Fitting a minibinder to a nuclear transport factor 2 family protein

The site on this nuclear transport factor 2 family protein, from a Gemmatimonadaceae bacterium, posed a mixed chemical problem. It combined aromatic rings and methionines with charged side chains and exposed backbone. A binder had to cover the greasy surfaces while leaving the polar groups access to a partner or to water.

Target sequence: MTTQTKEQELIETEQAFWDAMKSKDGNAAQELTDDGSIIVGAQGVSAIDRKSMARMTAEGKWELKEFSFNEKTRQVRFLTDDIAIVAYSVNERIVVEGKELQFDAHDSSVWIRRDGEWRCALHTESPAGDPFGRDKAPKK

Starting sequence of the 90-residue binder: NEEDEPLSPEEQAELISLAADAVAIDRDEMEETAEEFFEEHDVSEENRERYRELIRVISGGPSPWRMVNLVLGFASKGTLNFVRALVRAR

Modelled complex:
């Protein structure tokens, strides 16, 4: 498998998770999530299990209308054949309680391959902008 | 104040799991349960406002990544007990 083919597979895996959020596909989100996956943000750090990821994805009232990766920022790094990092800038348009919001963020994921399947073991998202307080939650 | 005590990592994971369960509960139903909980447990006015905001986070249903992070901003023994009550009333 070429380096380009492995990298493309990882990129498509990351996109599959965003597609699952956009389509509210809880089963897809569950299959892409390692149990005990770590979520990191301005308010703290926590683990989430696959069932909770599925429920939040499927039952969430937020709507992800569109997302766009900035391909020029994308970096993929394989630590082993089965452990990889994807990082990128993303613009997204969401609807929360009838209000449309658009913003930029910088995201990264750690993927681990288990039994031939990639699962996200960690995801970090930093809102773009001023680093001292830019991680405040969107108004709901 | 016992309501404001921080959570262990295990209790944080429980809170996140309960928040995920609560996502499916209708917002009006959560609000009714909350008012009963506030009276039953003599919840301070400051914490009543905080717990109502947590309902908005849960009922607003942000993406899973943002939901986890927003809920963590409310994490305490009080919020854990409160979300337990929301889920049990379902």
């Amino acid at each position: 498998m070429t380096t380009q083919t492995k990298e493309q597979e990882l990129i498509e895996t990351e996109q599959a998770f965003w597609d699952a959020m956009k389509s509210k596909d809880g089963n897809a989100a569950q299959e892409l999530t390692d149990d005990g996956s770590i979520i990191v943000g301005a308010q703290g750090v926590s683990a989430i299990d696959r069932k909770s990821m599925a429920r939040m994805t499927a039952e969430g009232k937020w709507e992800l209308k569109e997302f766009s990766f900035n391909e020029k920022t994308r970096q993929v790094r394989f630590l082993t054949d089965d452990i990889a990092i994807v990082a990128y800038s993303v613009n997204e348009r969401i609807v929360v309680e009838g209000k449309e919001l658009q913003f930029d963020a910088h995201d990264s994921s750690v993927w681990i391959r288990r039994d031939g399947e990639w699962r996200c073991a960690l995801h970090t998202e930093s809102p773009a902008g001023d680093p001292f307080g830019r991680d405040k939650a969107p108004k709901k | 104040n016992e309501e404001d005590e921080p959570l262990s990592p295990e209790e944080q994971a429980e809170l996140i799991s309960l928040a995920a369960d609560a996502v499916a509960i209708d917002r009006d139903e959560m609000e009714e349960t909350a008012e009963e909980f506030f009276e039953e447990h003599d919840v301070s006015e400051e914490n009543r406002e905080r717990y109502r905001e947590l309902i908005r986070v849960i009922s607003g249903g942000p993406s899973p990544w943002r939901m986890v992070n927003l809920v963590l901003g409310f994490a305490s023994k009080g919020t854990l007990n409160f979300v337990r009550a929301l889920v049990r009333a379902r």

All structures and outcomes here came from computation, and none from experiment. Every mutation was in the binder, and each mutant was compared with the template, meaning the best design up to that point.

The first mutant changed tryptophan 65 to leucine. In helix 4, the indole ring had nestled among the target's Phe17, Trp18, Met21, Ile39 and His123. Owing to this mutation, the complex was predicted to weaken. Leucine no longer reached target Trp18 or Met21, and binder Asn69 lost two hydrogen bonds. The smaller side chain probably left the pocket underfilled.

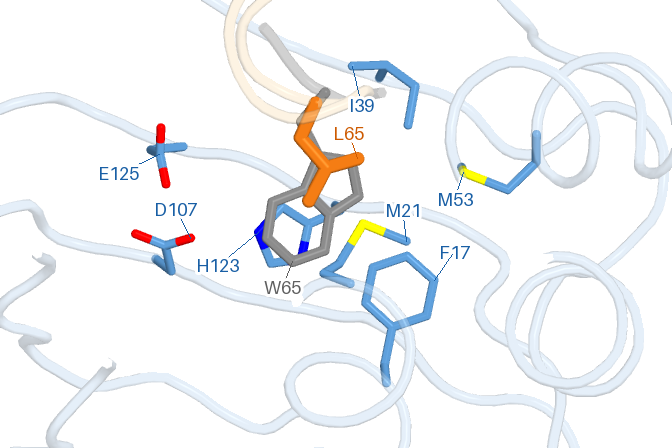
Tryptophan 65 to leucine near target Phe17, Met21, Ile39 and His123, with the old side chain gray, the new one orange and target residues blue. Only one of the repeated predictions is pictured each time, with dashes for its possible hydrogen bonds; the text follows the consensus of the predictions, so the two can differ.

The next mutant combined glycine 60 to histidine with arginine 66 to glutamine. Gly60, ending helix 3, had grazed target Lys61 and Trp62, while Arg66 had lain against target Trp62 and Phe103 and formed salt bridges with Glu92 and Glu125. The thing to know about this pair is that it left predicted binding about the same. His60 met target Val96 and Glu97, and Gln66 hydrogen-bonded to Glu125. Either the salt bridges were worth little or the new contacts offset their loss.

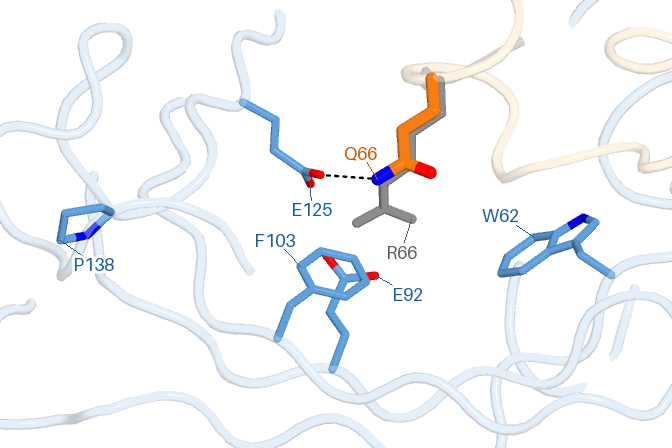
Arginine 66 to glutamine near target Trp62, Glu92, Phe103 and Glu125.

Valine 57 to alanine came with asparagine 69 to lysine. Val57, in helix 3, had made no lasting target contact, while Asn69, in helix 4, had hydrogen-bonded to the backbone of target Ala42, Gln43 and Gly44. Scoring the pair suggested far poorer binding, and no reliable complex emerged. A long lysine may have been unsuited to that close backbone contact, although losing valine could also have disturbed the binder's fold.

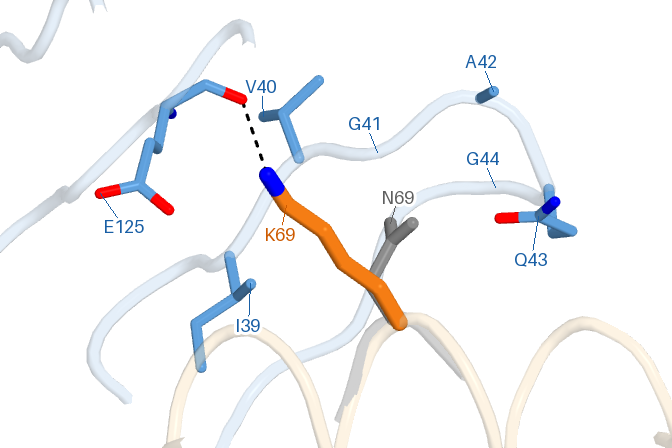
Asparagine 69 to lysine near target Gly41, Ala42, Gln43 and Gly44.

Consider alanine 20 to arginine, in helix 1, where the methyl group had rested against target Ser52 and Met56. This mutation hurt predicted binding badly, leaving the binder without a dependable placement. Arginine probably needed more room than there was, and it would have brought positive charge near target Arg55.

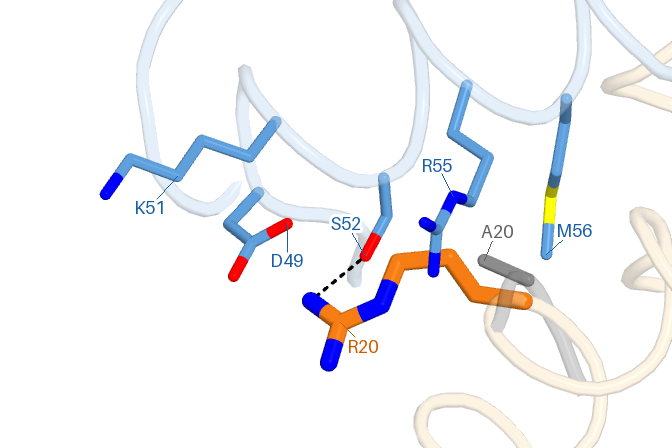
Alanine 20 to arginine near target Ser52, Arg55 and Met56.

Glutamine 12 to asparagine shortened a helix 1 side chain that had hydrogen-bonded to the backbone of target Val45. When it was applied, predicted binding went up. Asn12 lost that bond and only brushed target Val45 and Ser46, so the contacts did not explain the gain. This mutant became the template.

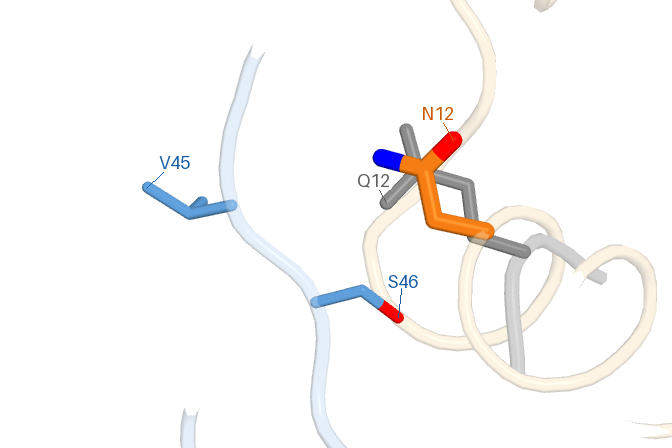
Glutamine 12 to asparagine near target Val45 and Ser46.

Serine 63 to asparagine altered the loop before helix 4, where serine had only skimmed target Trp62. With this mutation, the modelled complex held about as well as before. Asn63 reached target Met21, but a polar amide against a greasy side chain presumably offered little.

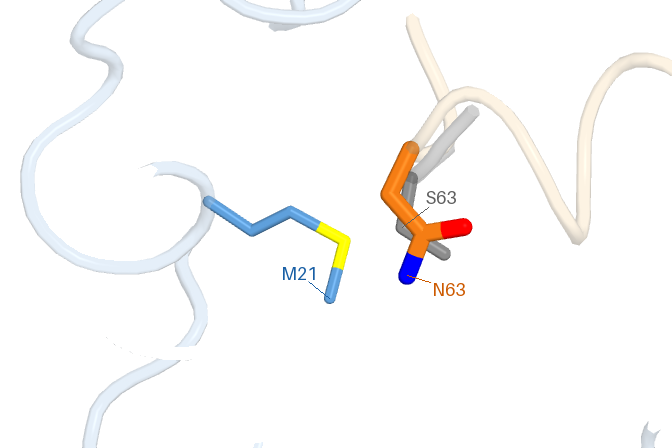
Serine 63 to asparagine near target Met21.

Alanine 20 to serine was paired with glycine 61 to asparagine. Ala20 had touched target Ser52 and Met56, and Gly61, in the loop, had made backbone-to-backbone hydrogen bonds with target Lys61 and Trp62. The thing to know here is that the predicted interaction weakened greatly. Ser20 kept its neighbors and added a hydrogen bond to target Ser52, but Asn61 lost the backbone pairing and nearby contacts shifted. The loop may have needed glycine's flexibility, or a hydroxyl may have suited position 20 poorly.

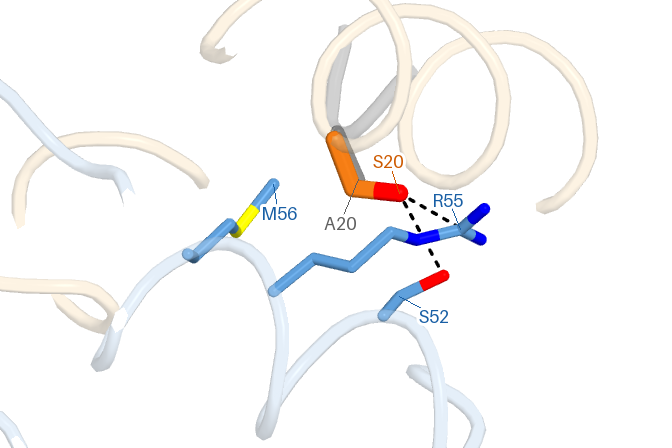
Alanine 20 to serine near target Ser52, Arg55 and Met56.

Alanine 19 to methionine accompanied serine 63 to arginine. The old residues had made only glancing contact, with target Met56 and Trp62 respectively. Scoring pointed to much poorer binding. Yet Met19 settled against target Met56, and Arg63 reached target Trp18, Met21 and Trp62 and formed salt bridges with Glu92 and Glu125. Binder Gly61 lost its backbone bonds, so accommodating the larger side chains may have cost more than their contacts returned.

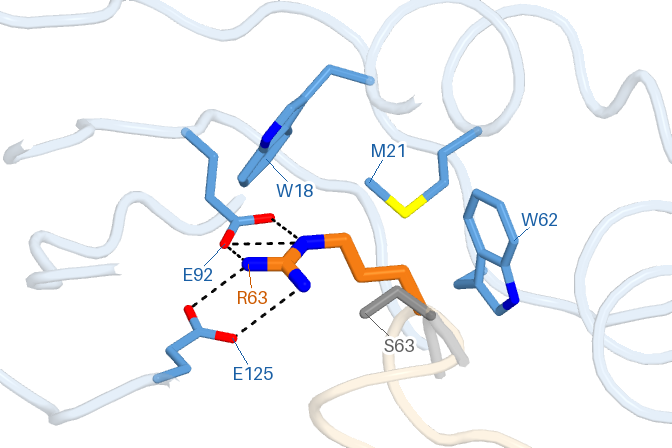
Serine 63 to arginine near target Trp18, Met21, Trp62, Glu92 and Glu125.

Take tryptophan 65 to phenylalanine, which put a single ring where the indole had met target Phe17, Trp18, Met21, Ile39 and His123. It hurt predicted binding. Phe65 kept most of those neighbors and added target Met53 but, like leucine, missed Trp18. Aromatic character alone was apparently not enough to replace the full indole.

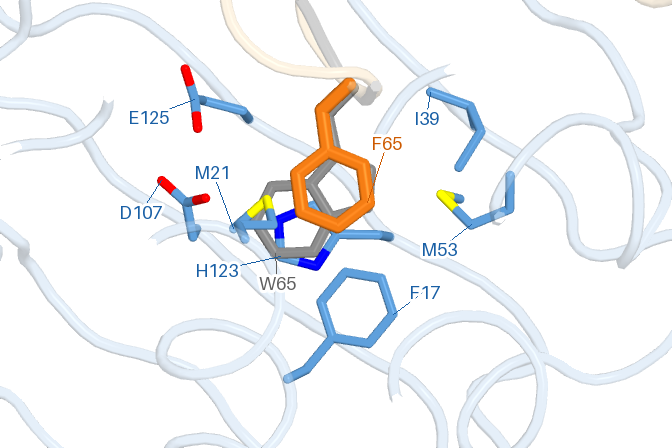
Tryptophan 65 to phenylalanine near target Phe17, Met21, Ile39, Met53 and His123.

Aspartate 21 to glutamate and valine 23 to leucine both lengthened helix 1 side chains. Asp21 had formed a salt bridge with target Arg55, and Val23 had leaned on target Glu59. With both applied, computed binding went up. Glu21 made only faint contact with Arg55, while Leu23 lay against target Arg55 and Met56. Better hydrophobic packing plausibly outweighed the lost salt bridge, though neither mutation was tested alone. Both entered the template.

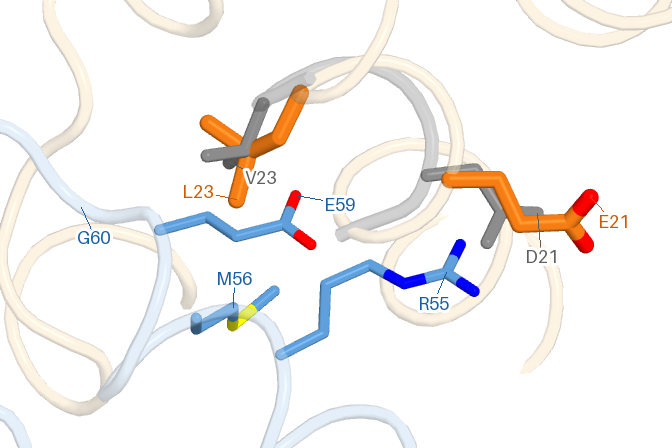
Aspartate 21 to glutamate and valine 23 to leucine near target Arg55, Met56 and Glu59.

Proline 64 to isoleucine was combined with tryptophan 65 to serine. Pro64 had sat against target Met53, Met56 and Thr57, and Trp65 had filled the pocket lined by target Phe17 and Trp18. Owing to the pair, the predicted complex weakened sharply, and no credible arrangement was found. Serine would have left the pocket largely empty, and removing proline may have unsettled the start of helix 4.

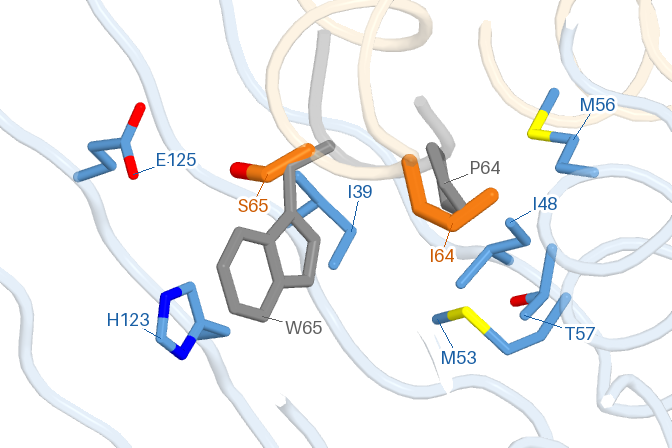
Proline 64 to isoleucine and tryptophan 65 to serine near target Ile39, Met53, Met56 and His123.

Alanine 20 to tyrosine came with leucine 70 to phenylalanine. Ala20 had adjoined target Ser52 and Met56, and Leu70, in helix 4, had touched target Trp62. The point to note is that these mutations greatly weakened the predicted interaction, and its geometry became uncertain. Crowding at position 20 would fit the arginine result, but Phe70 could have contributed.

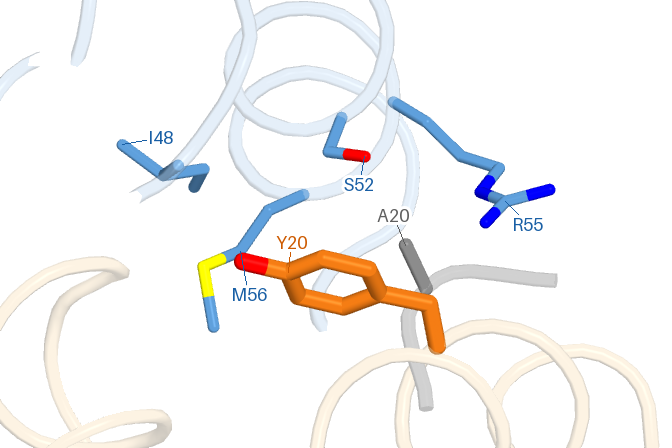
Alanine 20 to tyrosine near target Ile48, Ser52, Arg55 and Met56.

Leucine 23 to glutamine was joined by glycine 61 to leucine. Leu23 had covered target Arg55 and Met56, and Gly61 had paired with the backbone of target Lys61 and Trp62. Scoring suggested far poorer binding, without a trustworthy structure. Making a greasy contact polar and restricting the loop were both plausible causes.

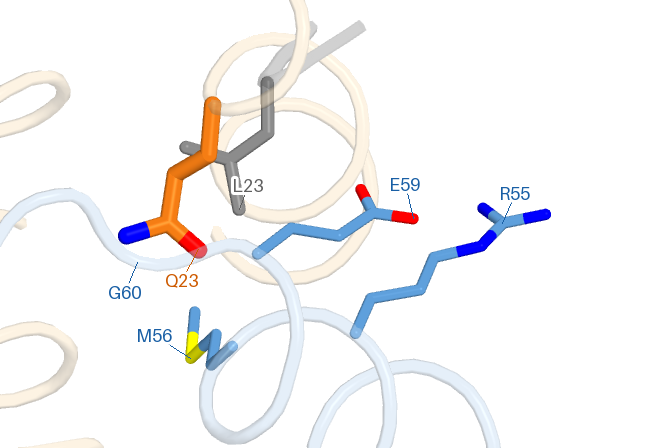
Leucine 23 to glutamine near target Arg55, Met56 and Glu59.

Now consider serine 17 to asparagine with glycine 61 to tryptophan. Ser17, in helix 1, had grazed target Asp49 and Ser52, while Gly61 had bonded to the backbone of target Lys61 and Trp62. The pair hurt predicted binding severely. Asn17 hydrogen-bonded to target Ser52 and Trp61 kept a backbone bond to target Trp62, but binder Arg66 and Leu70 lost contact with that tryptophan. Again the loop may have needed glycine, although every replacement of it came with another mutation.

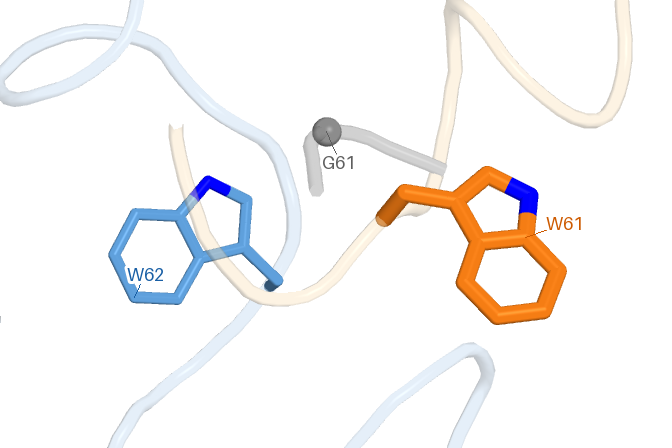
Glycine 61 to tryptophan near target Trp62, with the old binder laid onto the new pose.

Proline 64 to isoleucine appeared next with methionine 67 to isoleucine. Both old residues had touched target Met56, and Pro64 had also met target Met53 and Thr57. When the pair was applied, predicted binding fell steeply. Ile64 lost target Thr57, Ile67 left Met56 and only skimmed Trp62, and binder Gly61 lost its backbone bonds, although salt bridges appeared elsewhere. Two beta-branched side chains probably fitted this end of the helix poorly.

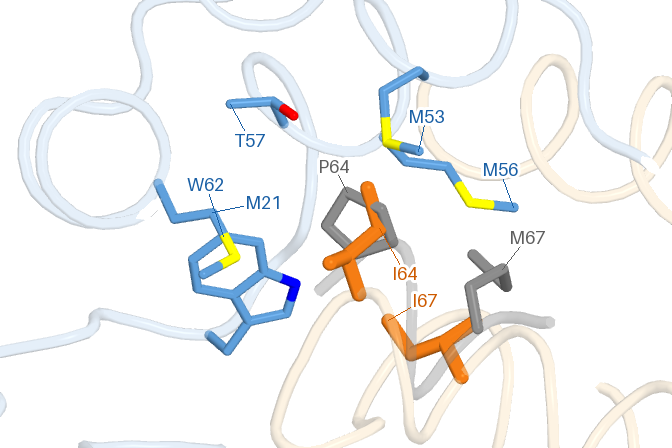
Proline 64 to isoleucine and methionine 67 to isoleucine near target Met53, Met56, Thr57 and Trp62.

Isoleucine 16 to leucine was paired with serine 17 to alanine in helix 1. Ile16 had rested on target Ile48, and Ser17 had brushed target Asp49 and Ser52. With these mutations, the modelled complex weakened. Leu16 traded Ile48 for several light contacts, and Ala17 only grazed target Ser52. Side-chain shape may have mattered at position 16, since the two isomers are similarly greasy.

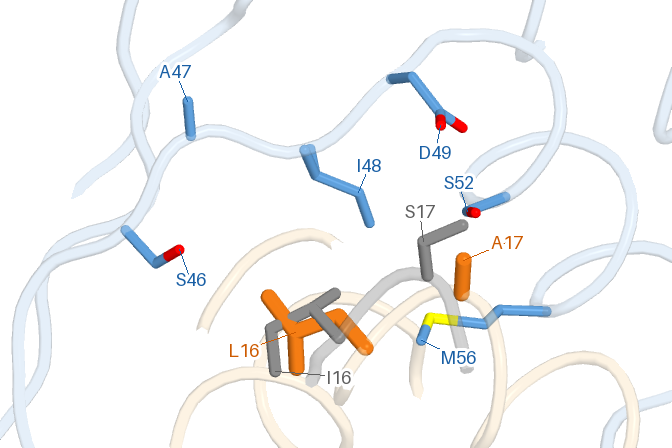
Isoleucine 16 to leucine and serine 17 to alanine near target Ile48, Asp49 and Ser52.

Proline 62 to isoleucine replaced a loop residue that had lain against target Trp62. The thing to know about this mutation is that it weakened the predicted interaction. Ile62 reached target Val96 and made a backbone hydrogen bond to Trp62, while binder Gly61 lost its backbone pairing. A bulky, branched side chain may have sat awkwardly in the rearranged loop.

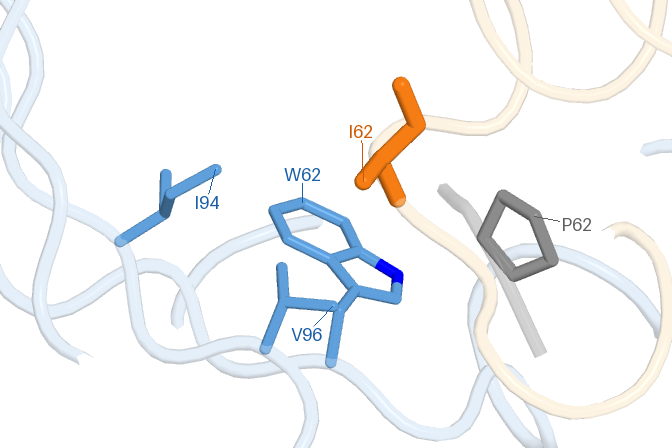
Proline 62 to isoleucine near target Trp62, Ile94 and Val96.

Proline 62 to alanine came with asparagine 69 to aspartate. Pro62 had touched target Trp62, and Asn69 had hydrogen-bonded to the backbone of target Ala42 and Gln43. Scoring suggested better binding. Ala62 made a backbone bond to target Trp62, and Asp69 kept both hydrogen bonds while fitting against target Ala42. Gly61 lost its pairing, just as with isoleucine at 62, so that loss alone did not decide the outcome. Alanine's small size may have helped, or the carboxylate may have accepted backbone hydrogen bonds more strongly. Both mutations entered the template.

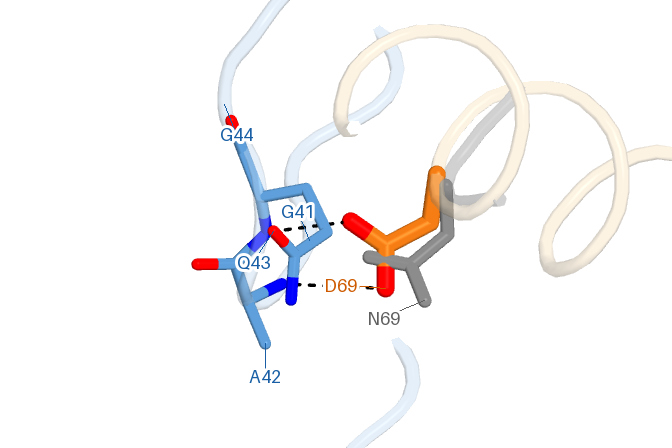
Asparagine 69 to aspartate near target Gly41, Ala42, Gln43 and Gly44.

Take alanine 13 to methionine with serine 63 to asparagine. Ala13, in helix 1, had skimmed target Ser46 and Ala47, and Ser63 now lay against target Trp62. The pair made essentially no difference to predicted binding. Met13 spread across target Ala47, Ile48 and Asp49, and Asn63 stayed on Trp62. The added contact may have been too peripheral to matter.

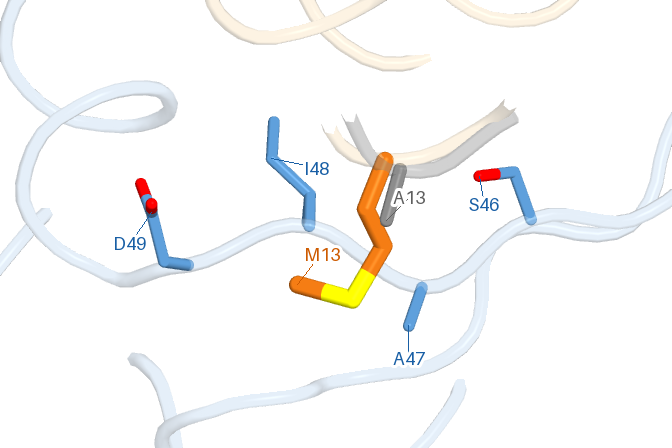
Alanine 13 to methionine near target Ser46, Ala47, Ile48 and Asp49.

The best design overall carried glutamine 12 to asparagine, aspartate 21 to glutamate, valine 23 to leucine, proline 62 to alanine and asparagine 69 to aspartate. It was predicted to bind far better than the start, with a confidently modelled interface, although its Arg90 lay near the like-charged target Arg55.

Final sequence: NEEDEPLSPEENAELISLAAEALAIDRDEMEETAEEFFEEHDVSEENRERYRELIRVISGGASPWRMVDLVLGFASKGTLNFVRALVRAR

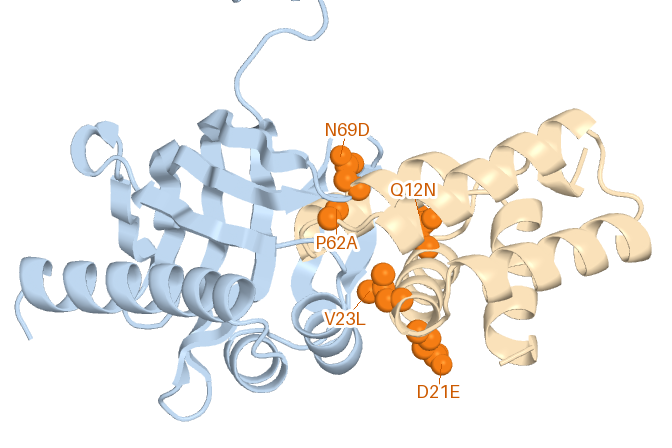
The whole final complex, with the target pale blue, the binder pale orange and side chains that differ from the start as orange spheres.

For this target, the predictions favored a closely fitted hydrophobic center, most clearly tryptophan at binder position 65, among target Phe17, Trp18, Met21, Ile39 and His123. Around target Met56, they favored a small alanine at binder position 20 and, on evidence from paired mutations, leucine at 23, proline at 64 and methionine at 67. Binder Ile16 covered target Ile48, and binder Val68 and Leu72, never varied, extended the packing. On the polar side, the best binder had asparagine at 12, a short hydrogen-bond acceptor at 69 facing the backbone of target Ala42 and Gln43, and a loop of small residues, Gly61, Ala62 and Ser63, beside target Trp62. The predictions argued against shrinking position 65, enlarging position 20 or putting isoleucine at 62, and less directly against replacing Gly61 or putting lysine at 69. Extra salt bridges and contacts did not by themselves improve predicted binding.